# Side-chain swaps in a minibinder against mouse mitochondrial thioredoxin

The target, mouse mitochondrial thioredoxin: TTFNVQDGPDFQDRVVNSETPVVVDFHAQWCGPCKILGPRLEKMVAKQHGKVVMAKVDIDDHTDLAIEYEVSAVPTVLAIKNGDVVDKFVGIKDEDQLEAFLKKLIG

The starting binder, 63 residues long: SERKRRLLKRIKELGGNPMYEKYLRFKERRREGKLSPKEEKKFEIIERSFEILEEEIERELRR

This is the structural model for those sequences.
């Protein structure tokens, strides 16, 4: 339920047009905190049994997406539902905070 | 000081050194006028990301 965005069309199809809510993890190889958050978020998403999908966006490979979605720092996580950004956070969150974030998104 | 040492230790544990190295490399290139508009945006992201990490660690140390 987690994938790496390959290009713009991939993001359009698998995130924007997704029938399932998507959490989008903007990250970078130089970002140590991203390496902590990413696996933690993946774990929490897996617990939702397919009710949410996780998309990973490397901002070095996809700087245009970071610009388009006004990402000012990494890690940044966007919640996208029906093609719209409905929630956002920046920085590391613990499991309880991530659980709350996901529950709010899923309903 | 002890506070500074704890801050540096936490930055290292969270992998902040590669982020800082990336920041310095981009800063030097920017000073030389070598950043494209896209790279200027990356620099802003790198800089803000490092600032946020520092703020998070400083907040942790105050607790």

## The site

The target offers a nonpolar patch around Trp30, Pro33, Ile59, Ala73 and Val74, bordered by acidic Asp60 and Asp64. Binder helix 2 rests Met19 and Lys22 on target Trp30, while helix 3 crosses the patch, its Ser49 hydrogen-bonding to the backbone of target Val74.

All structures and binding effects here are computed, not measured. Each trial starts from the working design, the best so far. Residues below are the binder's unless marked as the target's.

## Trial 1: Lys42 to Leu

Lys42 to Leu leaves the predicted hold tighter. This helix 3 position trades a salt bridge with target Asp60 for packing against target Ile59. Burying nonpolar surface may be worth more than an exposed charge pair. The swap is kept.

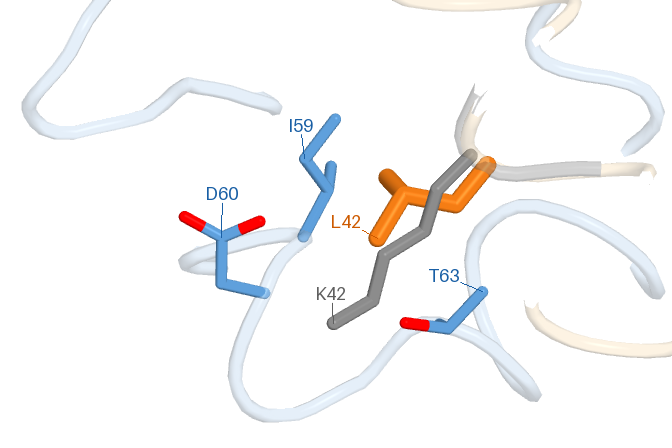
Lys42 to Leu, with the old side chain gray, the new one orange, and target Ile59, Asp60 and Thr63 blue. In every panel, a dashed line is a polar contact in that particular model; only those that persist from model to model count as bonds in the text.

## Trial 2: Glu56 to Gln

In the Glu56 to Gln variant, modelled recognition is better. Glutamate, late in helix 3, only grazes the target; glutamine packs against target Gly91 and hydrogen-bonds to the backbone of target Ile92. Unlike a carboxylate, its amide can donate a hydrogen bond, which plausibly explains the gain. Leu14, Leu42 and Ile45 also add packing. Gln56 is kept.

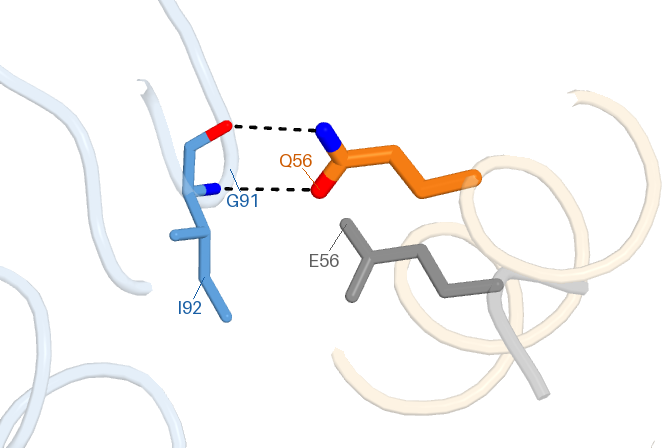
Glu56 to Gln, with target Gly91 and Ile92.

## Trial 3: Phe50 to Trp

The binding prediction for Phe50 to Trp is no change. Neither ring reaches steadily from helix 3 to the target. Elsewhere, Gly15 gains a backbone hydrogen bond with target Gly32, and Leu42 leaves target Thr63. Phe50 stays.

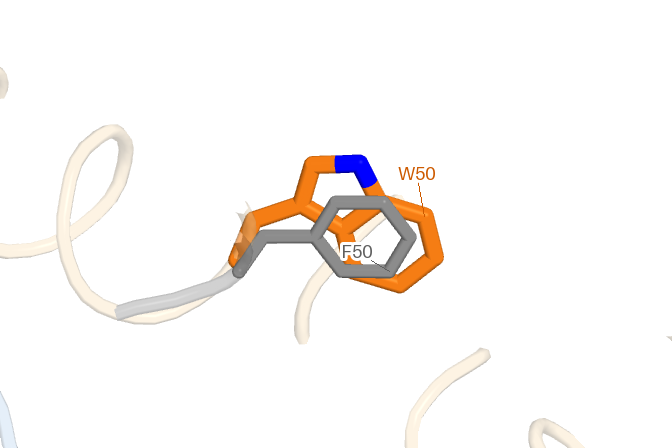
Phe50 to Trp, with no target residue nearby.

## Trial 4: Leu14 to Ile, Glu44 to Tyr, Leu53 to Phe, Gln56 to Phe

With these swaps, the binder is expected to bind far worse. Phe56 loses glutamine's packing and hydrogen bond, and Ile14 in helix 1 slips off target Ile36. Tyr44 gains packing against target Ser72, and Phe53 still meets target Pro33. The missing amide is a plausible cause, though not isolated here. All are dropped.

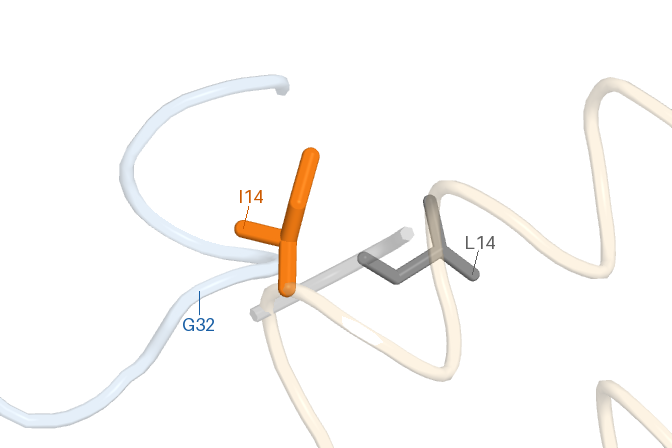
Leu14 to Ile near target Gly32, with the old binder laid onto the new pose.

## Trial 5: Pro37 to Glu

Pro37 to Glu leaves the computed hold as it was. Neither residue, early in helix 3, makes lasting contact with the target. Pro37 stays.

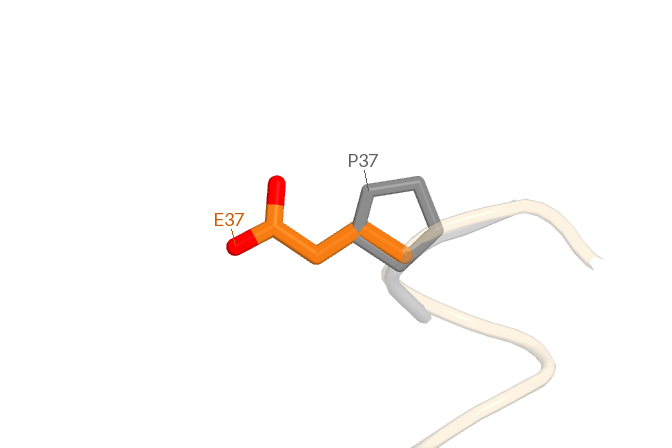
Pro37 to Glu, with no target residue in range.

## Trial 6: Pro18 to Tyr, Lys38 to Trp, Ile46 to Trp, Ser49 to Trp

In this variant, predicted recognition is far poorer. Beforehand, Lys38 meets target Thr63, Ile46 meets target Trp30, and little Ser49 fits against target Ala73 and Val74. The variant cannot be placed reliably, so its contacts are unknown; bulky indoles may crowd this close-fitting face. None is kept.

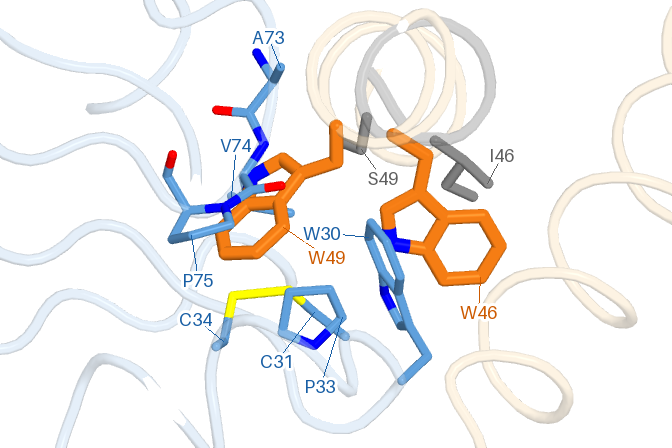
Ser49 to Trp and Ile46 to Trp laid onto the earlier pose, near target Trp30, Pro33, Ala73 and Val74.

## Trial 7: Gly15 to Thr

The binding prediction for Gly15 to Thr is a large loss. Both loop residues merely brush the target, but Leu14 loses target Ile36 and Leu42 loses target Thr63, while Pro18 gains target Trp30. The loop may need glycine's small size or backbone freedom. Gly15 stays.

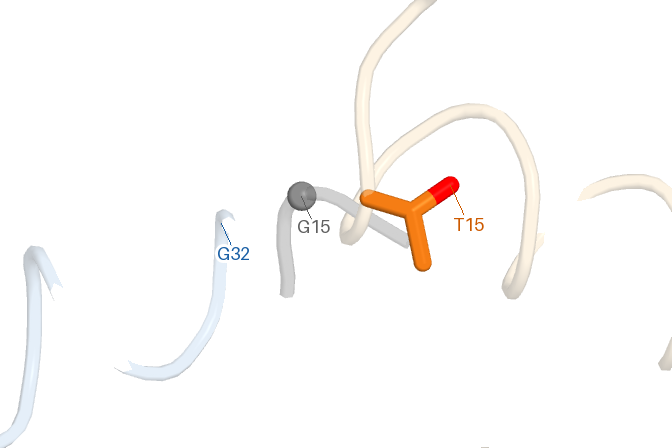
Gly15 to Thr, beside target Gly32.

## Trial 8: Glu54 to Val

As for Glu54 to Val, the binder is predicted to bind better. Neither side chain at this helix 3 position steadily touches the target, so contacts do not explain the gain. Val54 joins the working design.

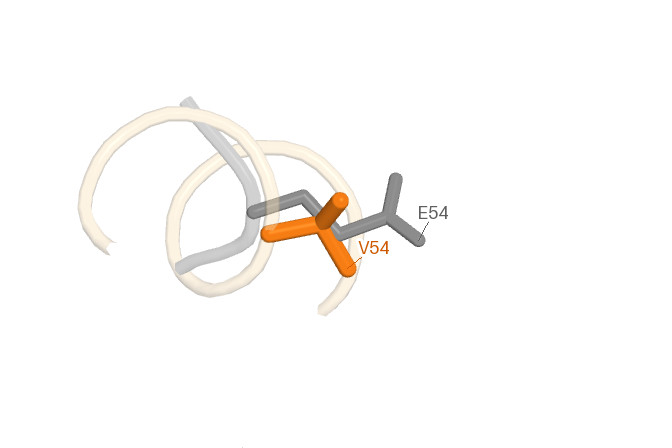
Glu54 to Val, with no target residue nearby.

## Trial 9: Ile52 to Val

Ile52 to Val tightens the modelled hold. Both residues pack against target Val90, while Ser49 gains contact with target Trp30 and Gln56 renews its packing against target Gly91. Removing one carbon may let helix 3 settle more closely. Val52 is kept.

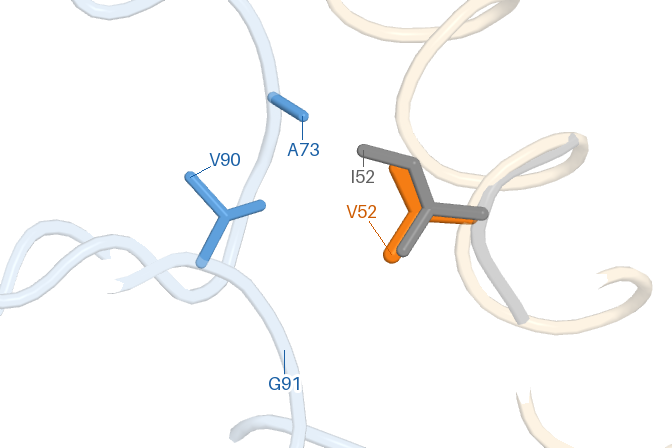
Ile52 to Val, with target Ala73, Val90 and Gly91.

## Trial 10: Gly15 to Tyr, Lys22 to Leu, Ile45 to Phe, Arg48 to Tyr

In this variant, computed recognition is far poorer. In the working design, Lys22 lies on target Trp30, and Ile45 and Arg48 cover target Ser72 and Ala73. No trustworthy arrangement emerges for the variant. Crowding by the new rings or loss of the loop glycine could be responsible. All are discarded.

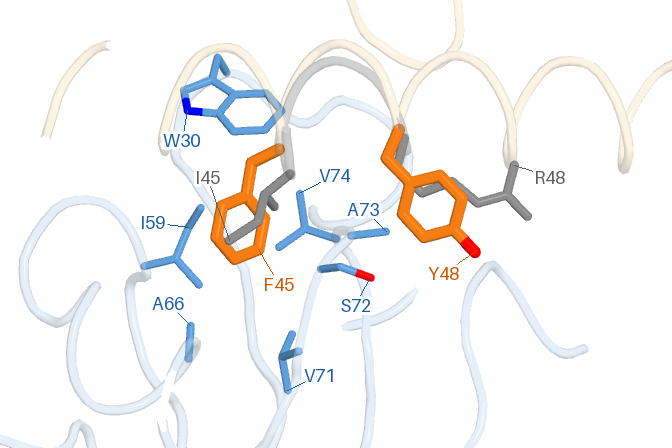
Ile45 to Phe and Arg48 to Tyr, with target residues including Ile59, Ser72, Ala73 and Val74.

## Trial 11: Lys4 to Arg

The binding prediction for Lys4 to Arg is no change. The swap preserves a positive charge on helix 1, and neither residue engages the target steadily. Lys4 stays.

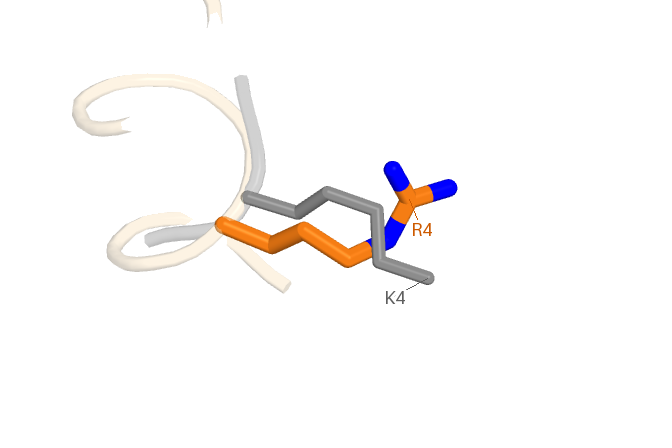
Lys4 to Arg, with no target residue in range.

## Trial 12: Leu14 to Phe, Pro18 to Asp, Arg48 to Glu, Leu53 to Arg

With these swaps, the binder is expected to bind much worse. Phe14 loses leucine's contacts with target Ile36 and Ile92, and Gln56 stops packing against target Gly91. Asp18 meets target Trp30, while Glu48 and Arg53 retain their predecessors' partners. Lost packing could matter, as could placing charge against nonpolar target Pro33, but the effects cannot be separated. None is kept.

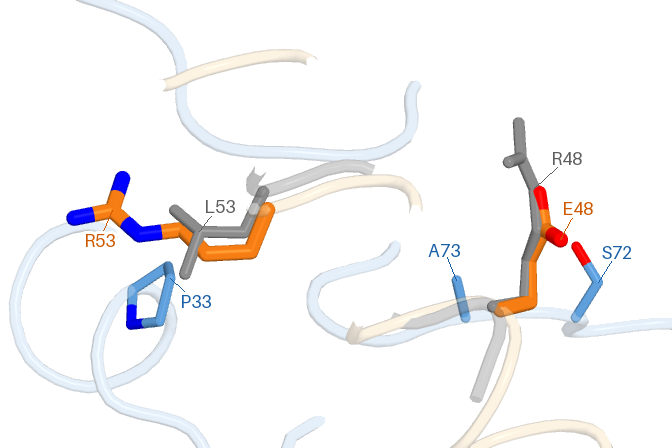
Arg48 to Glu and Leu53 to Arg, with target Pro33, Ser72 and Ala73.

## Trial 13: Gly15 to Asn

Gly15 to Asn leaves the predicted hold far looser. Glycine skims target Trp30, Gly32 and Pro33, and asparagine only target Gly32, a difference that hardly explains the loss. Together with the threonine result, this suggests that the loop accommodates side chains poorly. Gly15 stays.

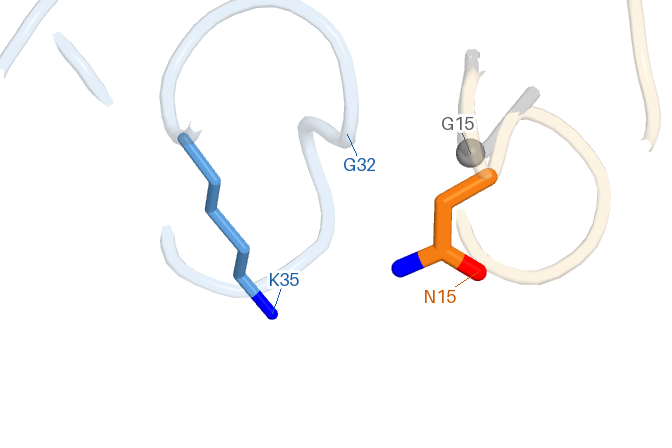
Gly15 to Asn, with target Gly32 and Lys35.

## Trial 14: Gln56 to Thr

In the Gln56 to Thr variant, modelled recognition is much poorer. Packing against target Gly91 and the hydrogen bond to target Ile92 vanish, and Leu14 leaves target Ile36. Threonine can donate a hydrogen bond but is probably too short to reach. Gln56 stays.

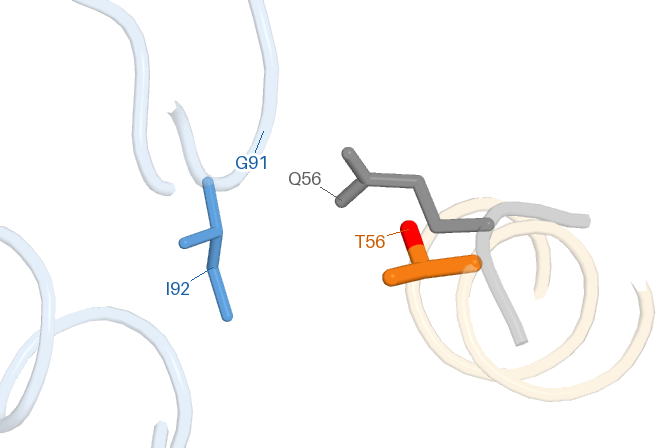
Gln56 to Thr, with target Gly91 and Ile92.

## Trial 15: Pro37 to Glu

The binding prediction for Pro37 to Glu, now alongside Val52 and Val54, is again no change. The position still lacks a steady target partner, and proline is retained.

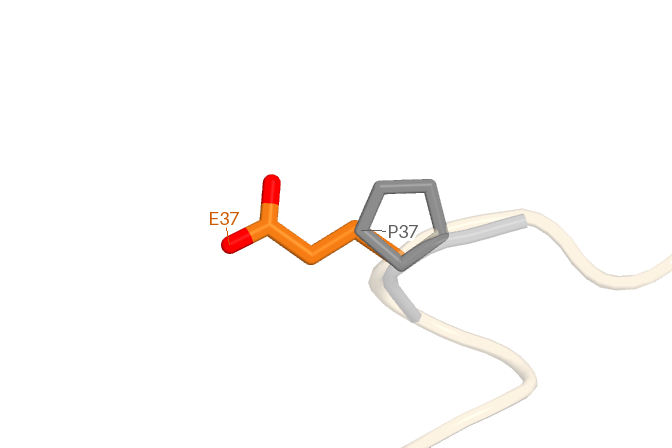
Pro37 to Glu, with no target residue nearby.

## Trial 16: Glu2 to Asn, Pro18 to Arg, Lys22 to Val, Glu44 to Arg

With these swaps, the binder is predicted to bind about as well as before. Val22 takes over lysine's packing against target Trp30, suggesting that this contact needs no charge. Arg18 approaches the similarly charged target Lys35, Arg44 only grazes target Ser72, and Asn2 has no steady partner. Opposing effects could be cancelling. The working design is unchanged.

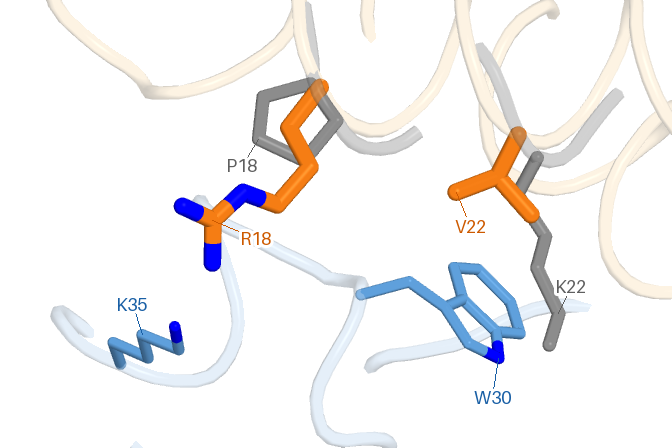
Lys22 to Val and Pro18 to Arg, with target Trp30 and Lys35.

## Trial 17: Glu2 to Asn

Glu2 to Asn alone leaves the computed hold as it was. Both residues, near the start of helix 1, lack lasting target contacts. The swap is not adopted here.

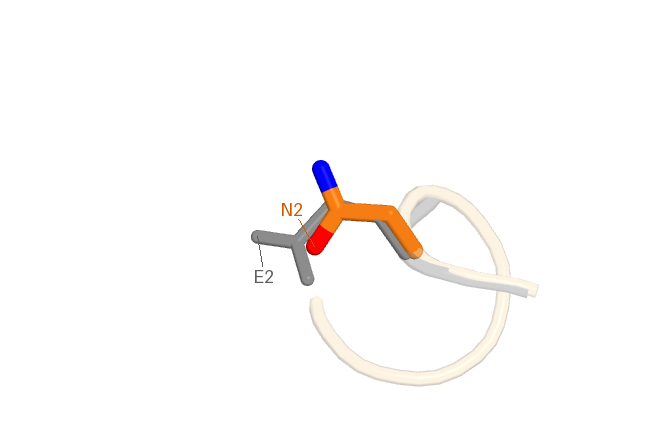
Glu2 to Asn, with no target residue in range.

## Trial 18: Glu2 to Asn, Arg3 to Phe, Pro18 to Arg, Glu44 to Pro

In this variant, predicted recognition is better. Arg18 in helix 2 lies against target Trp30, which proline only brushes; arginine suits an aromatic face, although target Lys35 brings a like charge close. Asn2 and Phe3 make no steady contact, and Pro44, like glutamate, just skims target Ser72.

Nearby, Lys38 gains a hydrogen bond to the backbone of target Asp60, Lys41 a salt bridge with target Asp64, and Leu42 packing against target Thr63. Leu14 loses target Ile36. Proline may reposition the start of helix 3, but no single swap can be credited. All four are kept.

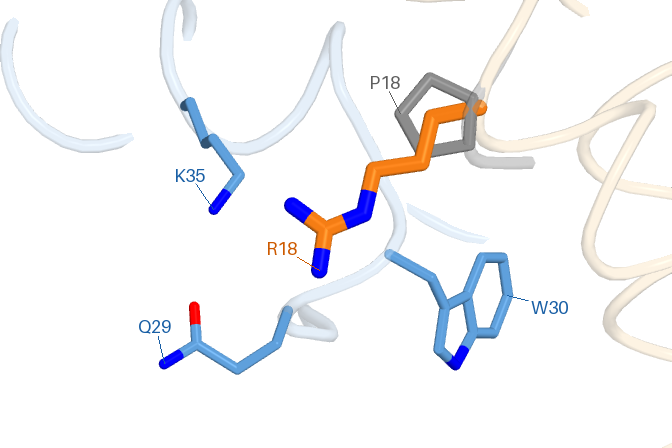
Pro18 to Arg, with target Gln29, Trp30 and Lys35.

## The resulting design

The best design combines the swaps of trials 1, 2, 8, 9 and 18 and is predicted to bind far better than the starting binder, with a confidently modelled interface.

Its sequence: SNFKRRLLKRIKELGGNRMYEKYLRFKERRREGKLSPKEEKLFPIIERSFEVLVEQIERELRR

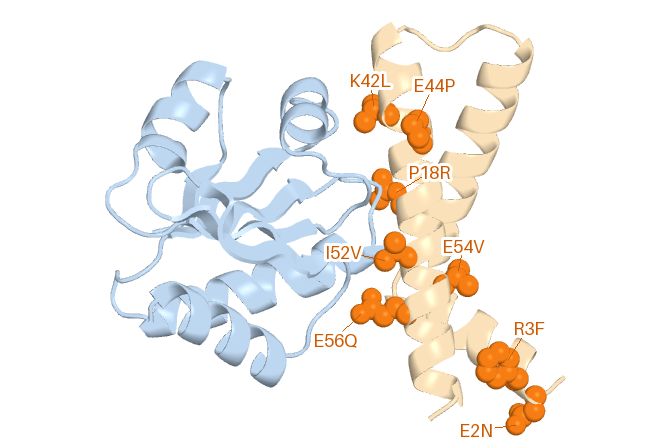
The final complex, target pale blue and binder pale orange, with side chains changed from the start as orange spheres.

## What this target wants from a binder

The predictions favor compact nonpolar side chains along helix 3: Leu42 against target Ile59 and Val52 against target Val90, alongside the original Ile45, Ile46 and Leu53. Arg18, Met19 and Lys22 cover target Trp30, while Lys38 and Lys41 meet the acidic border.

They also favor polar groups that reach the target's backbone. Position 56 does best with glutamine's long, neutral amide. Ser49 makes a comparable bond to target Val74, though it is never tested alone.

The predictions argue against replacing Gly15 or shortening Gln56. More tentatively, since the evidence comes from combined swaps, they discourage disturbing Leu14 or loading the contact face of helix 3 with large aromatic rings.